# Mutating a minibinder against an MPN domain protein

A tryptophan on a strand of the target, an MPN domain-containing protein from Alphaproteobacteria, marks a site that also includes acidic loops and an arginine-bearing helix. All structures and binding effects described here are computed predictions rather than measurements.

Target sequence: MKIEVSSNVVSMLLGEAQAAYPSECCGILLGTGARIVEARAARNVHDAPEQHFEIDPQALVDAHRAARQGGLQVLGYYHSHPNGLARPSSTDRAQAARDGSVWAIITADRITLWRSGDAGFEALPYEVAPR

Starting binder, the first parent sequence: HPGSMLTARGIPQLFENVKEAFLEVMTEKIAKKLKKLEKMVDKGKKNGFTNKDKADIFELILDILDDIDKEIKRRAKKKNQ

Backbone model:
């Protein structure tokens, strides 16, 4: 199944990564099925935010409660790599739960998507959809 | 796995947030769930949190918060009657 990402999400993610530099930005990907239609920014609460991220756990709770109430579903997560690495780091691979979630990695000029599956991260092709 | 992004640091923080929400709306049902959550968090702080622990804790947190919302709404409807 081909993943679609709304163009406004692409713009938001690139802008957030630029604004957070040299820190990692992070947040939650929301949508339905294979369509990511919203990104929800979260505070990076990690003690070393220039090299690592931790999504504010309250943001995770809020997103899942909204989904239970009929809102957009949590499809996955995003974070930026200020160092320019356009794929999951070794730390990302160690932290991933292999739960089928989508991870978006943002660098200065691109966004790559990955599925966190049983075999680890696999590259996930996607298309940008009009608004 | 909704709890997949939780950390050993983040779980106790969420538990404190849930306790604060509980003080606003106290019922026996919610108190029992909160005591269960406390035991799970205490066990994890001592022994570490597995992925199953994170999933169970996260789901219980969502259940407690939903129960609190339902009680708030129930009290609001009763007041309007």
């Amino acid at each position: 199944m081909k993943i679609e990402v709304s163009s406004n999400v692409v713009s938001m993610l690139l802008g957030e990564a630029q604004a957070a530099y040299p820190s990692e930005c992070c947040g939650i990907l929301l949508g339905t099925g294979a369509r990511i239609v919203e990104a929800r920014a979260a505070r990076n609460v990690h003690d070393a935010p220039e090299q690592h991220f931790e999504i504010d756990p309250q943001a995770l709770v809020d997103a899942h409660r909204a989904a239970r109430q009929g809102g957009l579903q949590v499809l996955g997560y995003y974070h930026s790599h200020p160092n320019g690495l356009a794929r999951p780091s070794s730390t990302d691979r160690a932290q991933a739960a292999r739960d089928g979630s989508v991870w978006a990695i943002i660098t200065a000029d691109r966004i790559t998507l990955w599925r966190s599956g049983d075999a680890g991260f696999e590259a996930l092709p996607y298309e940008v959809a009009p608004r | 796995h909704p709890g997949s992004m939780l950390t050993a640091r983040g779980i106790p923080q969420l538990f404190e947030n849930v306790k604060e929400a509980f003080l606003e709306v106290m019922t026996e049902k919610i108190a029992k769930k909160l005591k269960k959550l406390e035991k799970m968090v205490d066990k994890g702080k001592k022994n570490g949190f597995t992925n199953k622990d994170k999933a169970d804790i996260f789901e219980l947190i969502l259940d407690i918060l939903d129960d609190i919302d339902k009680e708030i709404k129930r009290r609001a409807k009763k007041k309007n009657q």

## Phenylalanine 58 to histidine

Phe58, in binder helix 3, rests against target Leu60, Val61 and His64. Following its mutation to histidine, predicted binding is greatly reduced. No reliable pose emerges, suggesting that this largely hydrophobic patch suits a polar ring poorly.

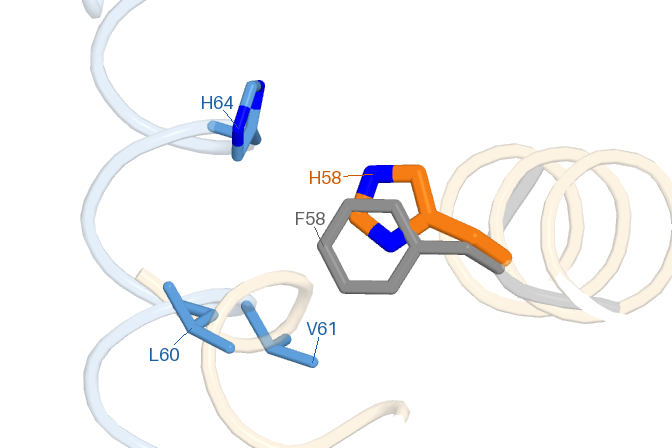
Phenylalanine 58 (gray) to histidine (orange), overlaid on the parent pose, with target Leu60, Val61 and His64 (blue). These views use one predicted model apiece and draw its polar contacts as dashes; the description keeps to bonds found in a majority of the models.

## Glycine 10 to alanine, alanine 21 to glutamate

In binder helix 1, Gly10 grazes target Glu54 and Pro57, while Ala21 has no steady partner. Upon both mutations, the complex is predicted to form more readily, and this mutant becomes the parent sequence. Ala10 packs against target Pro57, and Glu21 forms a salt bridge with target Arg65. Binder Asp69 gains a hydrogen bond to target Gln69, although binder Asp66 loses its bridge to Arg65. Added packing, helix stabilization and the new charge pair may each contribute.

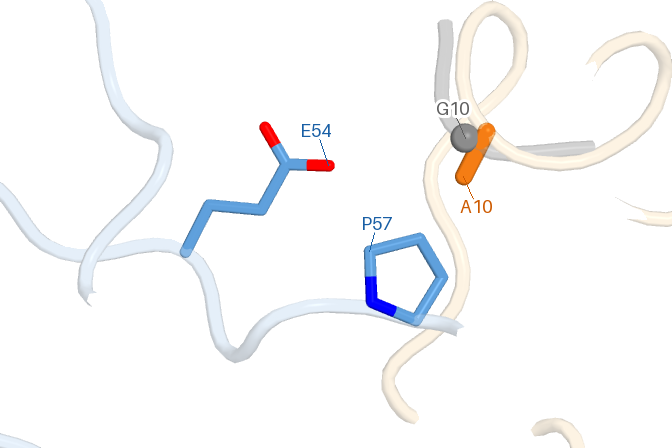
Glycine 10 to alanine, with target Glu54 and Pro57.

## Methionine 5 to isoleucine

Met5, in the binder's opening loop, touches target Phe53, Leu60, Tyr77 and Trp103. With isoleucine, the modelled interface is plausibly as stable as before, and the parent sequence stays. Ile5 keeps only Leu60 and Tyr77, but new packing of binder Leu6 against target Pro57 may compensate.

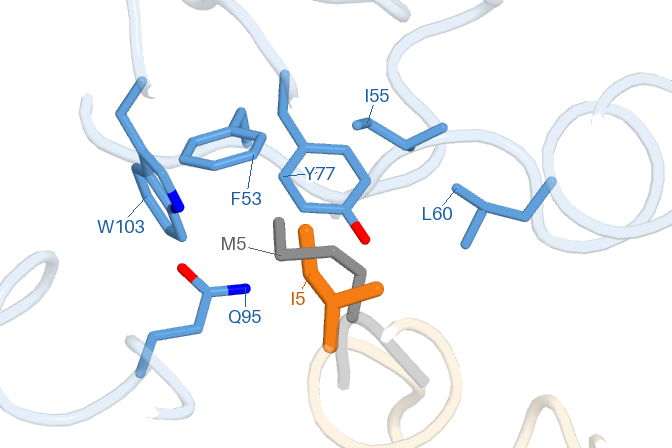
Methionine 5 to isoleucine, with target Phe53, Leu60, Tyr77 and Trp103.

## Glutamate 21 to aspartate

Binder Glu21 pairs with target Arg65. The aspartate mutant is predicted to bind worse. Asp21 keeps the charge but makes no steady contact, probably because it is too short to reach.

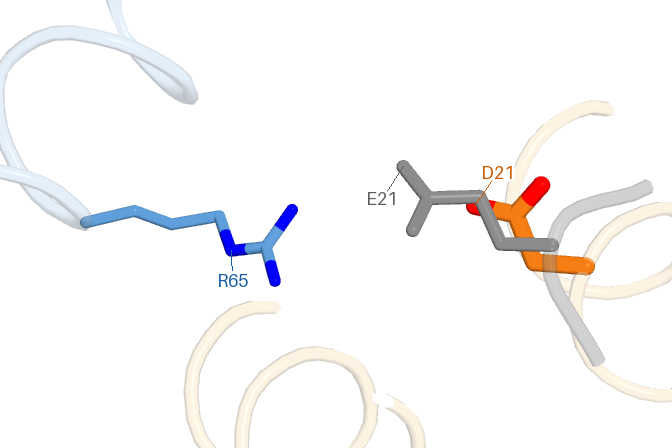
Glutamate 21 to aspartate, with target Arg65.

## Methionine 5 to tyrosine, glutamate 21 to tryptophan

Binder Met5 occupies the hydrophobic patch around target Trp103, and Glu21 bridges to target Arg65. Following both mutations, predicted binding is sharply reduced. Tyr5 hydrogen-bonds to target Trp103 and Ser116 but leaves Phe53 and Leu60, while Trp21 only brushes Arg65. The lost salt bridge is a likely cause, though the tyrosine may also cost something.

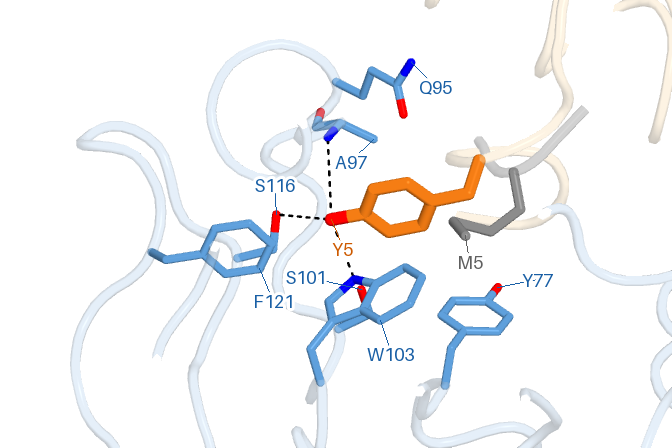
Methionine 5 to tyrosine, with target Tyr77, Ala97, Trp103 and Ser116.

## Serine 4 to alanine

Ser4, in the binder loop, hydrogen-bonds to target Asp99. Upon mutation to alanine, the complex is expected to form about as readily, and serine is retained. Ala4 merely grazes target Ala97, so the hydrogen bond appears dispensable.

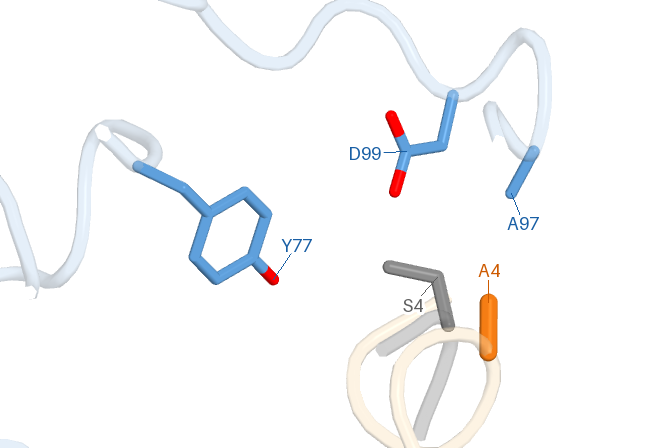
Serine 4 to alanine, with target Tyr77, Ala97 and Asp99.

## Leucine 62 to glutamine

Leu62, in binder helix 3, lies against target His64, Arg65 and Arg68. With glutamine, the modelled interface is plausibly far less stable. The binder cannot be placed with confidence, perhaps because an amide replaces leucine poorly against the histidine ring and the arginines' hydrocarbon stems.

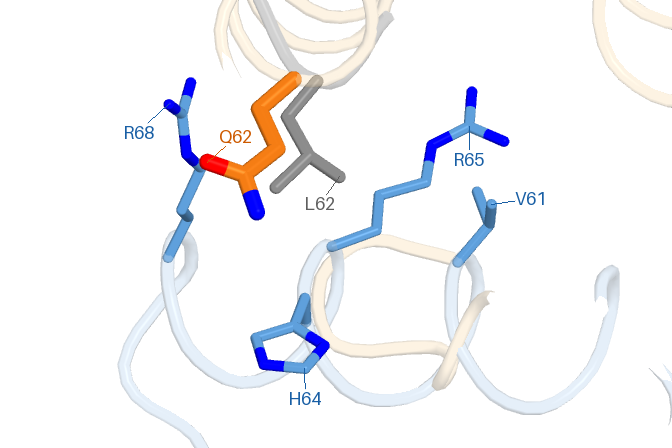
Leucine 62 to glutamine, overlaid on the parent pose, with target His64, Arg65 and Arg68.

## Asparagine 17 to leucine, aspartate 69 to tryptophan

Asn17, in binder helix 1, hydrogen-bonds to target Gln58, while Asp69, in helix 3, engages target Arg65 and Gln69. The double mutant is predicted to bind worse. Both new side chains only skim those partners, and binder Glu21 loses its salt bridge. These positions seem to prefer polar groups, although neither mutation is tested alone.

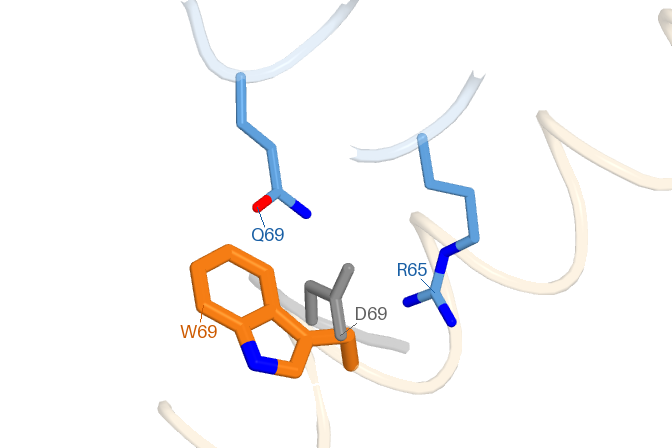
Aspartate 69 to tryptophan, with target Arg65 and Gln69.

## Alanine 10 to arginine, phenylalanine 58 to tyrosine

Binder Ala10 sits on target Pro57, and binder Phe58 on target Leu60, Val61 and His64. Following both mutations, predicted binding falls steeply. There is no dependable pose to explain why; the arginine may crowd Pro57, or the tyrosine may bury an unpaired hydroxyl.

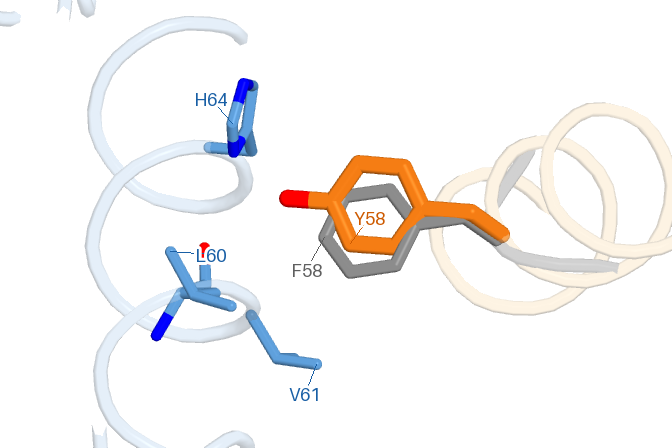
Phenylalanine 58 to tyrosine, overlaid on the parent pose, with target Leu60, Val61 and His64.

## Leucine 62 to tryptophan

Binder Leu62 fits among target His64, Arg65 and Arg68. Upon mutation to tryptophan, the complex is predicted to form far less readily. Its arrangement is uncertain, but together with the glutamine result, this suggests that size matters here as well as hydrophobicity.

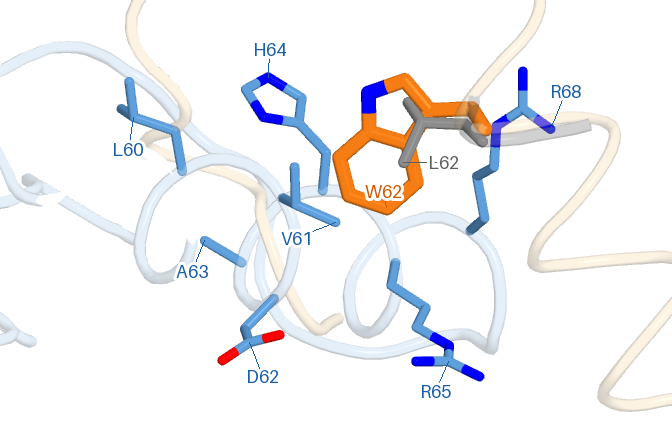
Leucine 62 to tryptophan, overlaid on the parent pose, with target Val61, His64, Arg65 and Arg68.

## Serine 4 to glutamate

Binder Ser4 offers a hydrogen bond to target Asp99. With glutamate, the computed interface is plausibly much less stable. No convincing pose appears, and repulsion from Asp99 or simple crowding could be responsible.

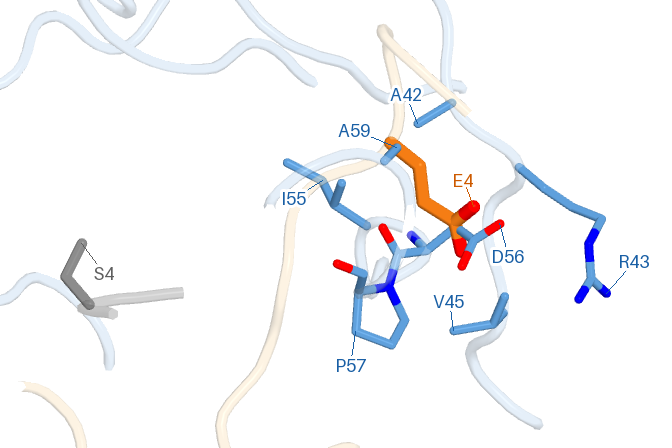
Serine 4 to glutamate, overlaid on the parent pose, with target Val45, Ile55, Asp56 and Pro57.

## Serine 4 to histidine, aspartate 66 to arginine

Binder Ser4 contacts target Asp99, while Asp66, in helix 3, lightly touches target Arg68. This mutant is predicted to bind far worse. Its placement is unresolved. Histidine may be too bulky for the loop, and the new arginine may repel those of the target.

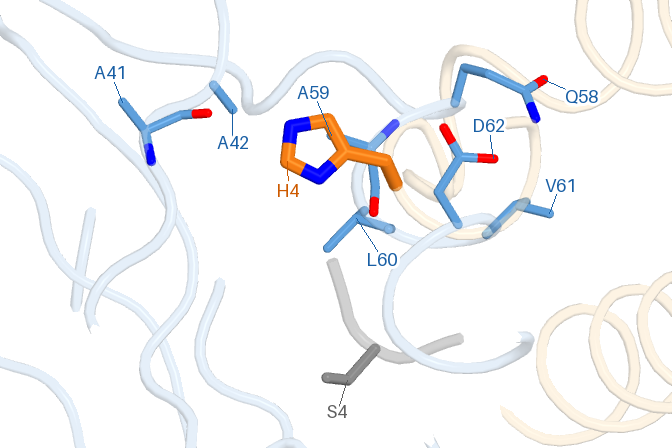
Serine 4 to histidine, overlaid on the parent pose, with target Gln58, Leu60 and Val61.

## Isoleucine 61 to tyrosine, aspartate 69 to lysine

In binder helix 3, Ile61 touches target Val61, and Asp69 bonds with target Arg65 and Gln69. Following both mutations, predicted binding is reduced. Tyr61 still meets Val61, but Lys69 hardly engages the target, and binder Glu21 loses Arg65 too. Charge reversal is a plausible cause, though it is not isolated.

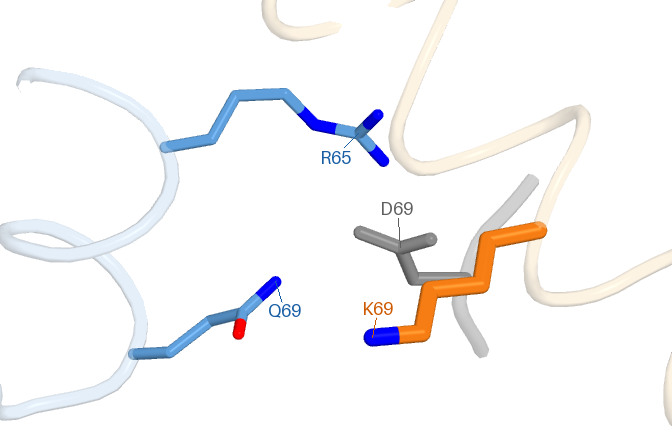
Aspartate 69 to lysine, with target Arg65 and Gln69.

## Arginine 9 to leucine, leucine 65 to isoleucine

Arg9, in binder helix 1, bridges to target Asp47 and Glu54 and hydrogen-bonds to the backbone of target Val45. Binder Leu65 rests on target Arg65. Upon both mutations, the complex is expected to form much less readily. Ile65 preserves the packing, whereas Leu9 has no lasting contact, which points toward the lost polar network without proving it responsible.

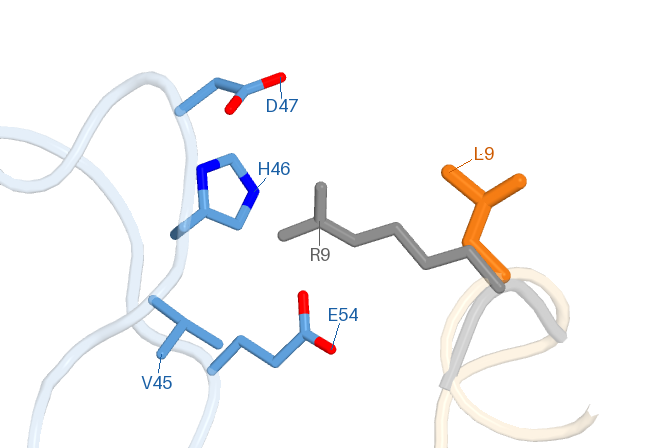
Arginine 9 to leucine, with target Val45, Asp47 and Glu54.

## Methionine 5 to leucine

Binder Met5 contacts target Phe53, Leu60, Tyr77 and Trp103. With leucine, the modelled interface is plausibly more stable, and the mutation joins the parent sequence. Leu5 keeps all but Phe53, and binder Ser4 now packs against target Ala97. Leucine is less flexible than methionine and, unlike isoleucine, still reaches Trp103, which may explain the gain.

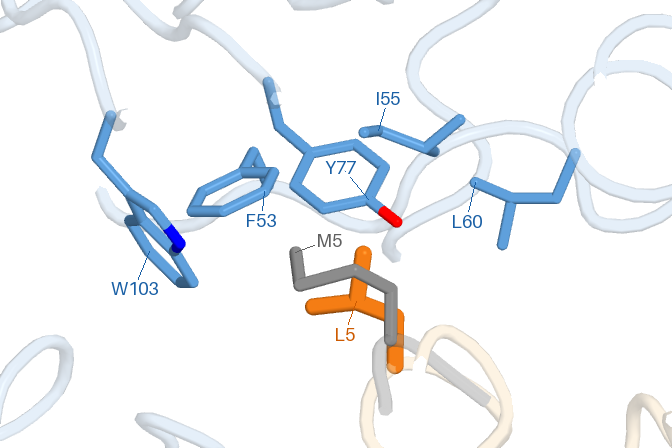
Methionine 5 to leucine, with target Phe53, Leu60, Tyr77 and Trp103.

## Glutamate 21 to methionine

Binder Glu21 still pairs with target Arg65 in the new parent sequence. The methionine mutant is predicted to bind far worse. Met21 scarcely meets Arg65, and packing against target Gln58, Leu60 and Val61 thins. Length without charge appears insufficient.

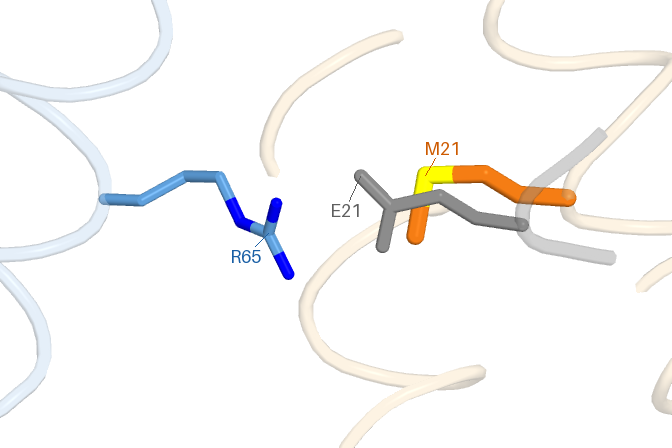
Glutamate 21 to methionine, with target Arg65.

## Serine 4 to alanine, threonine 7 to serine

In the binder loop, Ser4 touches target Ala97, and Thr7 both packs against and hydrogen-bonds to target Glu54. Following both mutations, predicted binding is essentially unaltered, and neither is carried forward. Ala4 keeps its packing and Ser7 its hydrogen bond, so the threonine methyl probably adds little.

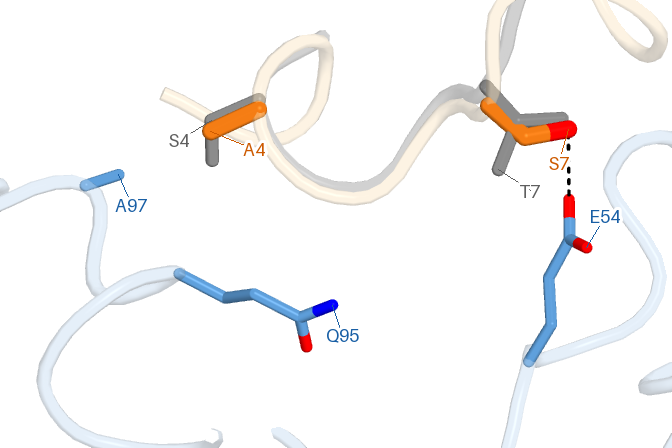
Serine 4 to alanine and threonine 7 to serine, with target Glu54, Gln95 and Ala97.

## The resulting design

The best design carries methionine 5 to leucine, glycine 10 to alanine and alanine 21 to glutamate. It is predicted to bind far better than the starting binder, through a confidently modelled interface.

Final sequence: HPGSLLTARAIPQLFENVKEEFLEVMTEKIAKKLKKLEKMVDKGKKNGFTNKDKADIFELILDILDDIDKEIKRRAKKKNQ

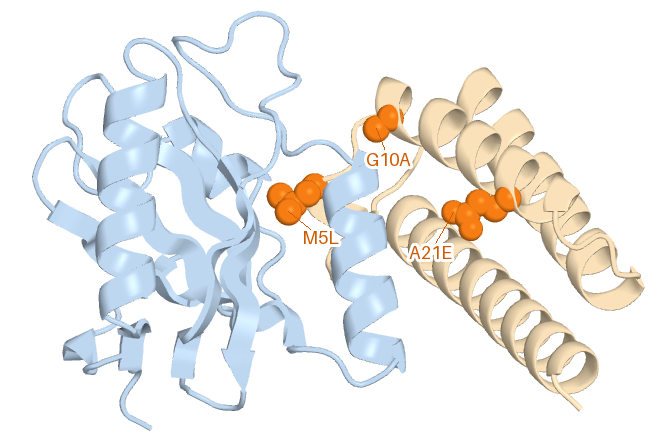
The final complex, with the target pale blue, the binder pale orange and the mutated side chains as orange spheres.

## What this target wants

The predictions favor closely fitted nonpolar side chains on the binder: Leu5 against target Leu60, Tyr77 and Trp103, and Phe58 and Leu62 along the target helix around His64. They also favor a glutamate at binder position 21, with both the charge and the reach for target Arg65. Evidence from paired mutations, which is less certain, supports binder Arg9 against the acidic loops, Ala10 on target Pro57, Asn17 beside target Gln58 and Asp69 beside target Arg65.

Small residues suit binder position 4, and either threonine or serine serves at 7. The predictions argue against large or acidic residues at 4, more polar rings at 58, polar or oversized residues at 62 and, more tentatively, positive charges facing the target's arginines.